# Side-chain replacements in a nanobody against FeoA

The target is the iron transporter FeoA from Burkholderiales.

Target sequence: MNGAAAAAISLDQLPSHQWATVLDVSRPDEAEERELVLRLTEIGFVPGEVVRIVASGVPGREPLAVRLGHTTFALRRHEAALVRVLPGAAGHG

Starting nanobody, numbered sequentially: QVQLQESGGGLVQAGGSLRLSCAASGYTGSINLMGWYRQAPGKEREFVAAIISNGRTGYADSVKGRFTISRDNAKNTVYLQMNSLKPEDTAVYYCAATVRLGGLRRYWGQGTQVTVSS

Predicted starting complex, target first:
């Protein structure tokens, strides 16, 4: 098995400085999380967009500094957990 | 506008296989990602598998090892080979594509029913 079949994970599980591609933003049952999903989508977390964790704190690992396209955002872990990504080796081939 | 046409759904016994197809047409930008999502009655739509423009693939844990996504670039078609099907795979399967046209635009197919009986 090569890296082409990498498992999808939530963004909060992505190791720092590793590139990934957004696959989906989860649709939770709770109304507060639905509003959060809309906000994440509005700022650009859409399928196909590239992301990278550029900084995280230890312990706690919040907030995560997330590179989304050309912009960096601070996300809390529970916000990042709503974003499913495909981690990969550096760059497009 | 981009149009996605799914085919290949149907009724199959547990342990069986199906191959879904999704043909993309009508686009003028580059396809950044194509994938499959599914929704069972009374449940939220969930991610199944995707293939991105550089050929890398990703799968939900629940289908990894049983499902394989592939792409025929000449036909702008993606396939989902579903093996070792279980009743819990029963759902409407939707094809989705993300196209870069300045920004990213997302398009959905109409869905195809997959029913896995015991």
């Amino acid at each position: 098995m090569n890296g082409a079949a990498a498992a999808a994970i939530s963004l909060d599980q992505l190791p720092s400085h590793q590139w990934a591609t957004v696959l989906d933003v989860s649709r939770p049952d709770e109304a507060e999380e639905r509003e959060l999903v809309l906000r994440l989508t509005e700022i650009g977390f859409v399928p196909g967009e590239v992301v990278r964790i550029v900084a995280s704190g230890v312990p706690g690992r919040e907030p995560l500094a997330v590179r989304l396209g050309h912009t960096t955002f601070a996300l809390r872990r529970h916000e990042a957990a709503l974003v499913r990504v495909l981690p990969g080796a550096a760059g497009h081939g | 506008q981009v149009q996605l046409q799914e085919s290949g759904g149907g009724l199959v016994q547990a342990g069986g296989s199906l191959r879904l197809s999704c043909a993309a047409s009508g686009y003028t930008g580059s396809i950044n990602l194509m994938g499959w999502y599914r929704q069972a009655p009374g449940k939220e739509r969930e991610f199944v598998a995707a293939i991105i423009s550089n050929g890398r693939t990703g799968y939900a844990d629940s289908v990894k090892g049983r499902f394989t996504i592939s792409r025929d670039n000449a036909k702008n078609t993606v396939y989902l080979q579903m093996n070792s099907l279980k009743p819990e795979d029963t759902a409407v399967y939707y094809c989705a594509a993300t196209v870069r046209l300045g920004g990213l635009r997302r398009y959905w197919g109409q869905g195809t029913q997959v029913t896995v009986s015991s």

All structures and binding outcomes here were predicted by computation, and none was measured experimentally.

## 1. N54F+R56A

In the binder's CDR2, N54 had no steady partner, while R56 hydrogen-bonded to the backbone of target P87. Modeled together, N54F+R56A appeared to impair binding severely. The variant had no reliable placement on the target. Losing the hydrogen bond or adding a bulky ring could each have been responsible.

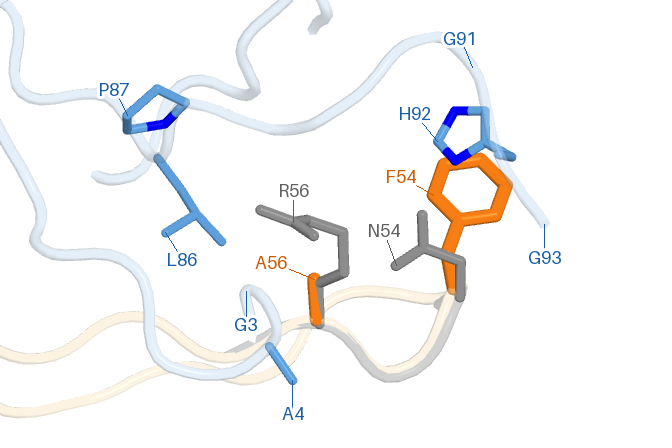
N54F+R56A superimposed on the earlier pose near target L86, P87 and G93, with old side chains gray, new ones orange and target residues blue. The close-ups each come from a single predicted structure, whose polar contacts are dashed; a bond that most other predictions lack is treated as absent in the text.

## 2. L33R

L33, in CDR1, rested against target G48. With L33R, binding was expected to fall far below that of the starting design, still the running best. No convincing complex emerged, probably because a long, charged side chain was poorly accommodated where leucine had covered a glycine.

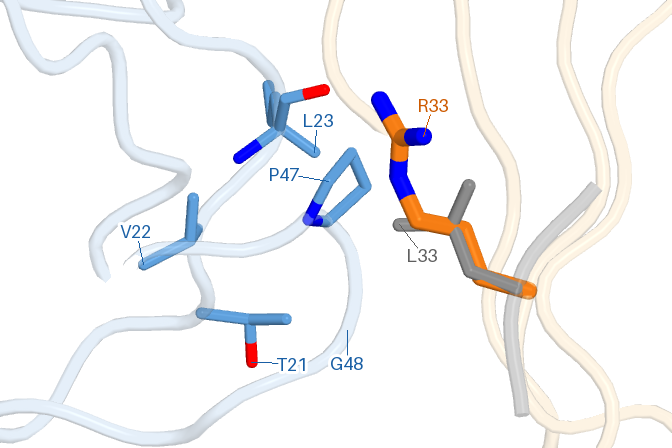
L33R superimposed on the earlier pose, beside target T21, L23, P47 and G48.

## 3. R56N+Y59W

Both replacements lay in CDR2, where R56 bonded to the target's P87 backbone and Y59 touched target A5. The pair presumably made the binder superior, and it became the running best.

N56 kept the bond with a shorter, neutral side chain, and W59 covered both A5 and A6. Binder T57 gained a backbone-to-backbone hydrogen bond with target A6, I52 reached target G88, and R106 shifted from target P47 to V46. Closer pairing with the alanine-rich N-terminal strand may explain the gain, though neither replacement could be credited alone.

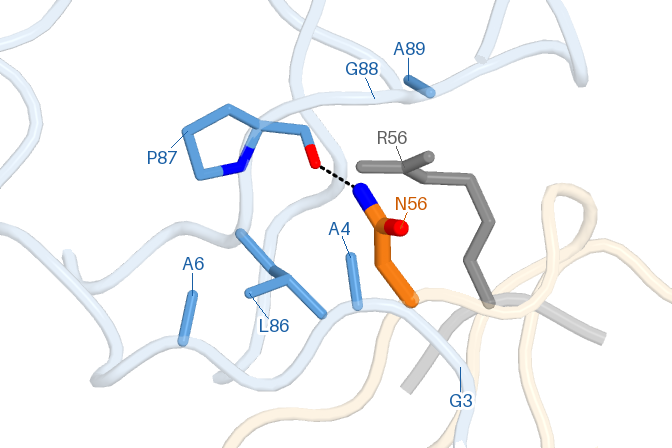
R56N among target A4, A6, L86, P87 and G88.

## 4. G55A+G58S

These CDR2 glycines only grazed the target, G55 at G3 and A4, and G58 at A6 and L86. The complex bearing G55A+G58S was likely far looser than with the running best. Its arrangement was too uncertain to assign contacts. Even small side chains can crowd a close backbone approach or restrict a turn, and either might have happened here.

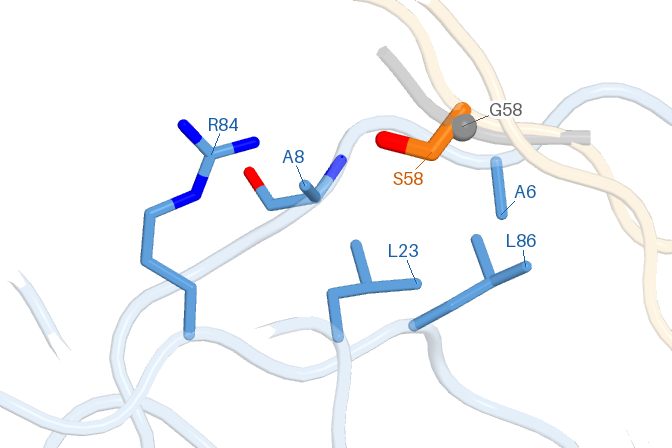
G58S near target A6, L23, R84 and L86.

## 5. L33F+L104W

L33 lay on target G48, and L104, in CDR3, leaned against target E49. In the model, L33F+L104W appeared to impair binding. F33 spread across T21, P47 and G48, W104 left E49 for V50 and A90, and binder N32 also reached A90. The larger rings touched more of the target, so the contacts did not readily explain the decline.

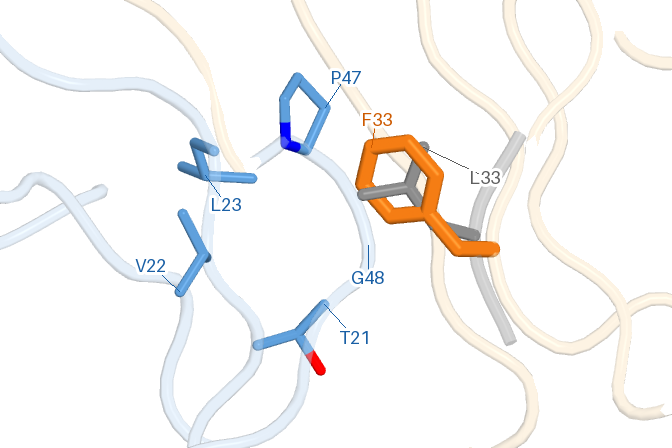
L33F against target T21, P47 and G48.

## 6. I52L

I52, in CDR2, nestled against target T21, L86 and G88. With I52L, binding was expected to decrease relative to the running best. Leucine retained T21 and L86 but lost G88, while binder R106 picked up target P47. Since the two side chains are isomers, the site probably preferred isoleucine's shape, with its branch close to the backbone.

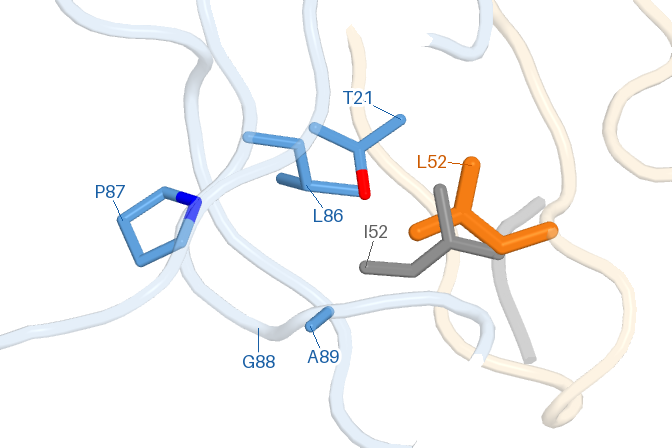
I52L beside target T21, L86 and G88.

## 7. N54Y

In the running best, binder N54 touched G93, the target's last residue. N54Y presumably made the binder far inferior. Y54 lay against target A90 and hydrogen-bonded to its backbone, but binder Y37 lost target P47, and R106 traded V46 for P47. A ring here may have disturbed the wider fit, which would also be consistent with the earlier variant containing F54.

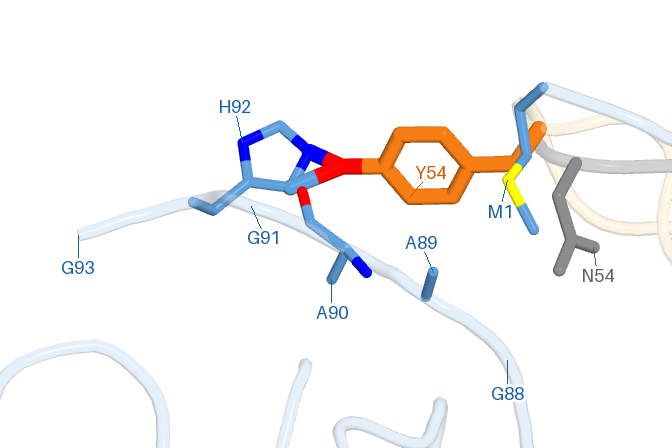
N54Y alongside the target's tail, from G88 to G93.

## 8. N56V+W59F

Binder N56 bonded to the target's P87 backbone, and W59 covered target A5 and A6. The complex bearing N56V+W59F was likely looser than with the running best. V56 touched L86 but had no polar group to keep the bond, and the smaller F59 found no lasting partner. Either loss could have accounted for the result.

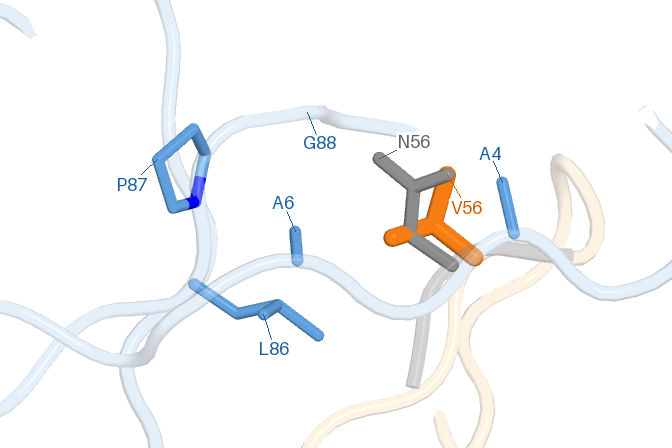
N56V near target A4, L86 and P87.

## 9. G55D

Binder G55 lightly brushed target G3 and A4. When modeled, G55D appeared to leave binding about unchanged, and it was not kept. D55 only skimmed A4, so its charge probably faced solvent. This tolerance made G58S the likelier source of trouble in G55A+G58S.

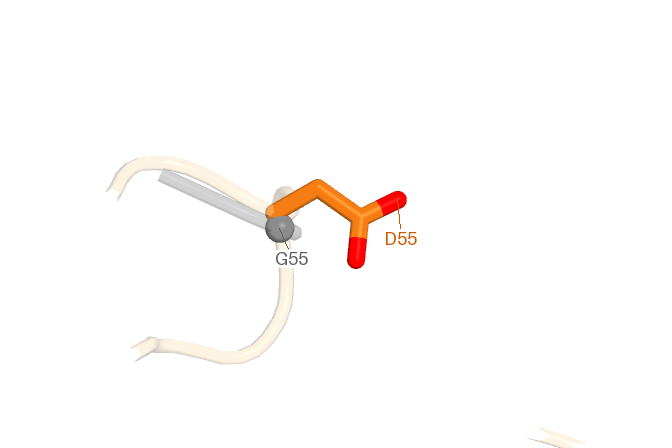
G55D, with no target residue close enough to be drawn.

## 10. I52E+G58L

Binder I52 contacted target T21, L86 and G88, while G58 sat just within reach of A6 and L86. With I52E+G58L, binding was expected to drop sharply. The model could not settle on a bound arrangement. A carboxylate against a largely nonpolar patch and a leucine in a tight space were both plausible causes.

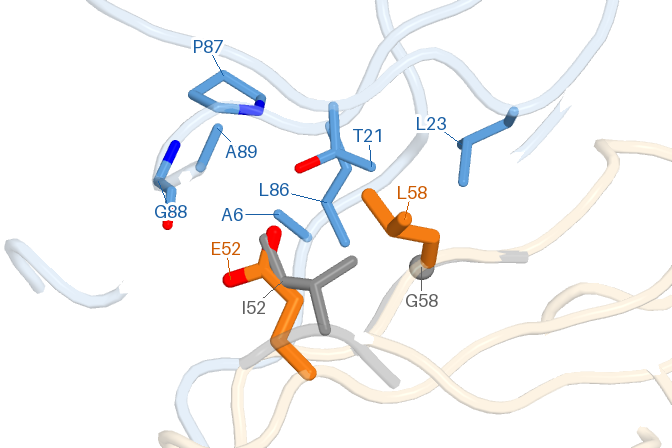
I52E+G58L superimposed on the earlier pose, near target A6, T21, L23 and L86.

## 11. N56R+T98V

Binder N56 bonded to the target's P87 backbone. T98, in CDR3, bonded to the backbone of target P47 and touched G48. N56R+T98V presumably made the binder inferior to the running best.

R56 preserved the P87 bond, while V98, lacking a hydroxyl, made only nonpolar contact with P47, which binder R106 also reached. Binder T57 lost a backbone hydrogen bond with target A4, hinting that the long arginine unsettled the neighboring strand pairing, although the replacements were not separated here.

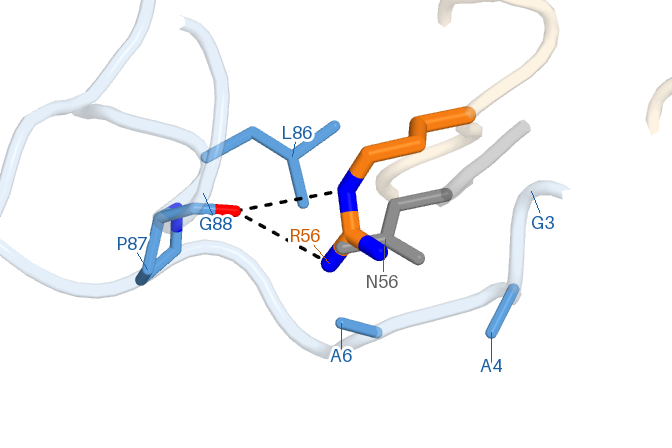
N56R near target A4, A6 and P87.

## 12. N56R+L104P

The binder residues replaced were N56, bonded to target P87, and L104, resting on target E49. The complex bearing N56R+L104P was likely looser than with the running best.

R56 kept the bond and added contact with L86 and G88, P104 touched V46 instead of E49, and binder L33 reached target L23. However, binder Y37, F47 and I52 lost target P47, D24 and G88, respectively. The arginine's bulk or the proline's rigidity may have shifted the fit.

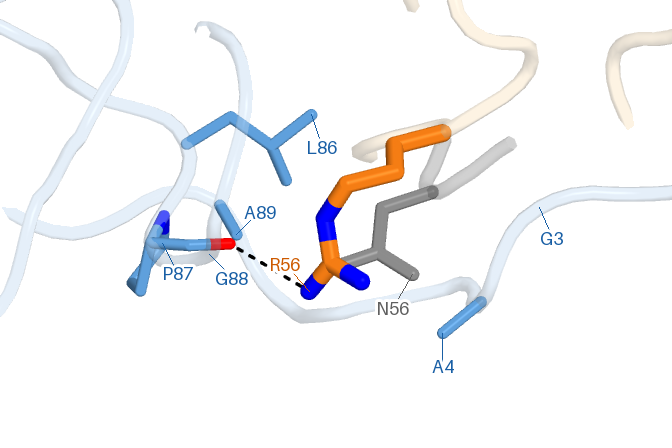
N56R beside target L86, P87 and G88.

## 13. N32I+I52F

N32, in CDR1, made glancing contact with target G48 and V50, and I52 sat against T21, L86 and G88. In the model, N32I+I52F appeared to impair binding greatly. No trustworthy pose was found. A ring might have overfilled a site that had disfavored even leucine, but N32I could also have contributed.

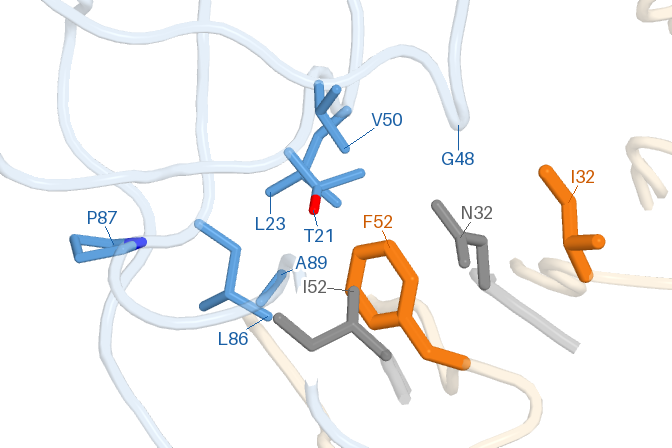
N32I+I52F near target T21, G48, V50 and L86.

## 14. S53A+N54G

In CDR2, S53 skimmed target A89 and A90, and N54 touched G93. With S53A+N54G, binding was expected to increase, and this variant became the running best. A53 settled against A90, while G54 left G93 and only grazed G3. A methyl group suits an alanine neighbor, and glycine may have eased the turn, but their contributions could not be separated.

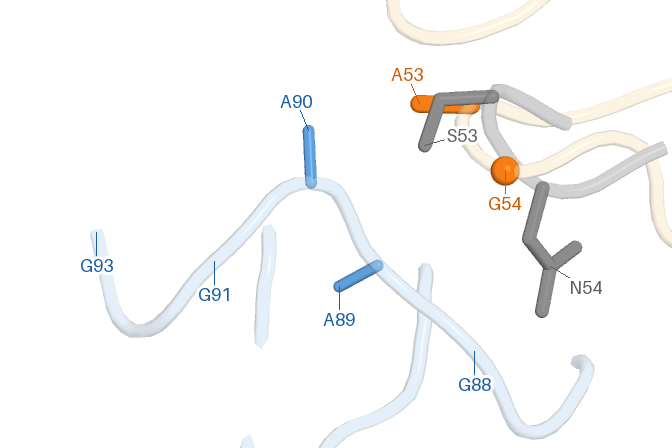
S53A+N54G beside target A89, A90 and G93.

## 15. G58I

Binder G58 was in marginal contact with target A6 and L86. G58I presumably made the binder far inferior to the running best, and no dependable complex was obtained. This isolated a position also changed in the serine and leucine variants. All were consistent with too little room for a side chain where CDR2 ran alongside the target.

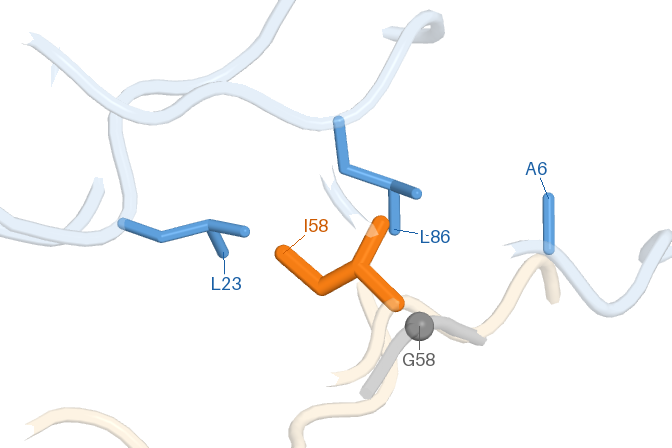
G58I superimposed on the earlier pose, near target A6, L23 and L86.

## 16. T98V

Binder T98 touched target P47 and G48 and hydrogen-bonded to the P47 backbone. The complex bearing T98V was likely tighter than with the running best, and the replacement was kept.

V98 gave up the bond and rested on G48, while binder R106 gained P47. Valine is shaped much like threonine, so a wholly nonpolar side chain probably suited this proline-glycine surface better. That pointed to N56R as the liability in N56R+T98V, although the background had since changed.

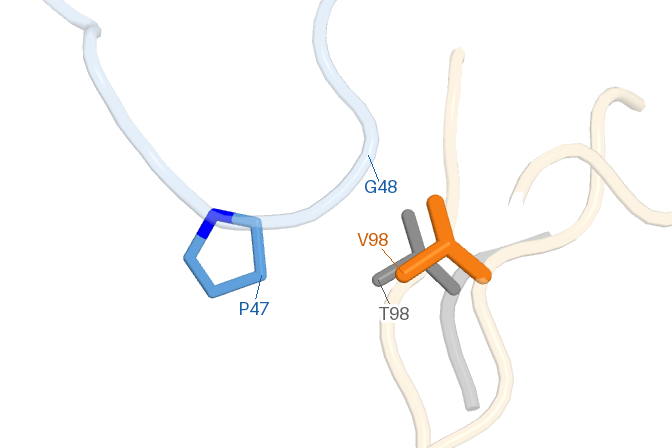
T98V beside target P47 and G48.

## The final design and what FeoA wants

The best design overall carried S53A+N54G+R56N+Y59W+T98V. It was predicted to bind far better than the start, with a confidently modeled interface.

Final sequence: QVQLQESGGGLVQAGGSLRLSCAASGYTGSINLMGWYRQAPGKEREFVAAIIAGGNTGWADSVKGRFTISRDNAKNTVYLQMNSLKPEDTAVYYCAAVVRLGGLRRYWGQGTQVTVSS

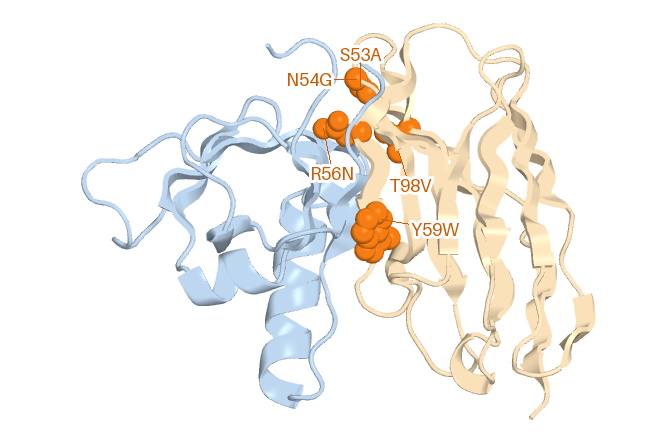
The final complex, with the target pale blue, the binder pale orange and side chains that differ from the start as orange spheres.

The predictions favored a CDR2 that paired closely with the target's N-terminal strand. Binder T57 and W59 made backbone hydrogen bonds along target A4, A6 and A8, and the broad tryptophan ring covered A5 to A7. Glycine was favored at 58, and a short polar asparagine at 56 bridged the A4 and P87 backbones. Position 52 preferred isoleucine against T21, L86 and G88. Small residues suited 53 and 54 as a pair, while 55 tolerated aspartate.

Around target V46 to E49, the favored binders offered moderately sized aliphatic side chains, L33 and V98 on G48 and L104 on E49. Binder N32 bonded to the G48 backbone, R106 lay over V46 and P47, and W108 touched P47. The framework residues Y37, F47 and E44, never varied, engaged target L23, D24 and R27.

The predictions most clearly disfavored arginine at binder position 33, tyrosine at 54, isoleucine at 58 and leucine at 52. Evidence from combined replacements also argued against other side chains at 58, charge or a ring at 52, and arginine in place of N56. Extra contacts alone were a poor guide, and close-fitting, compact side chains generally did better in the models.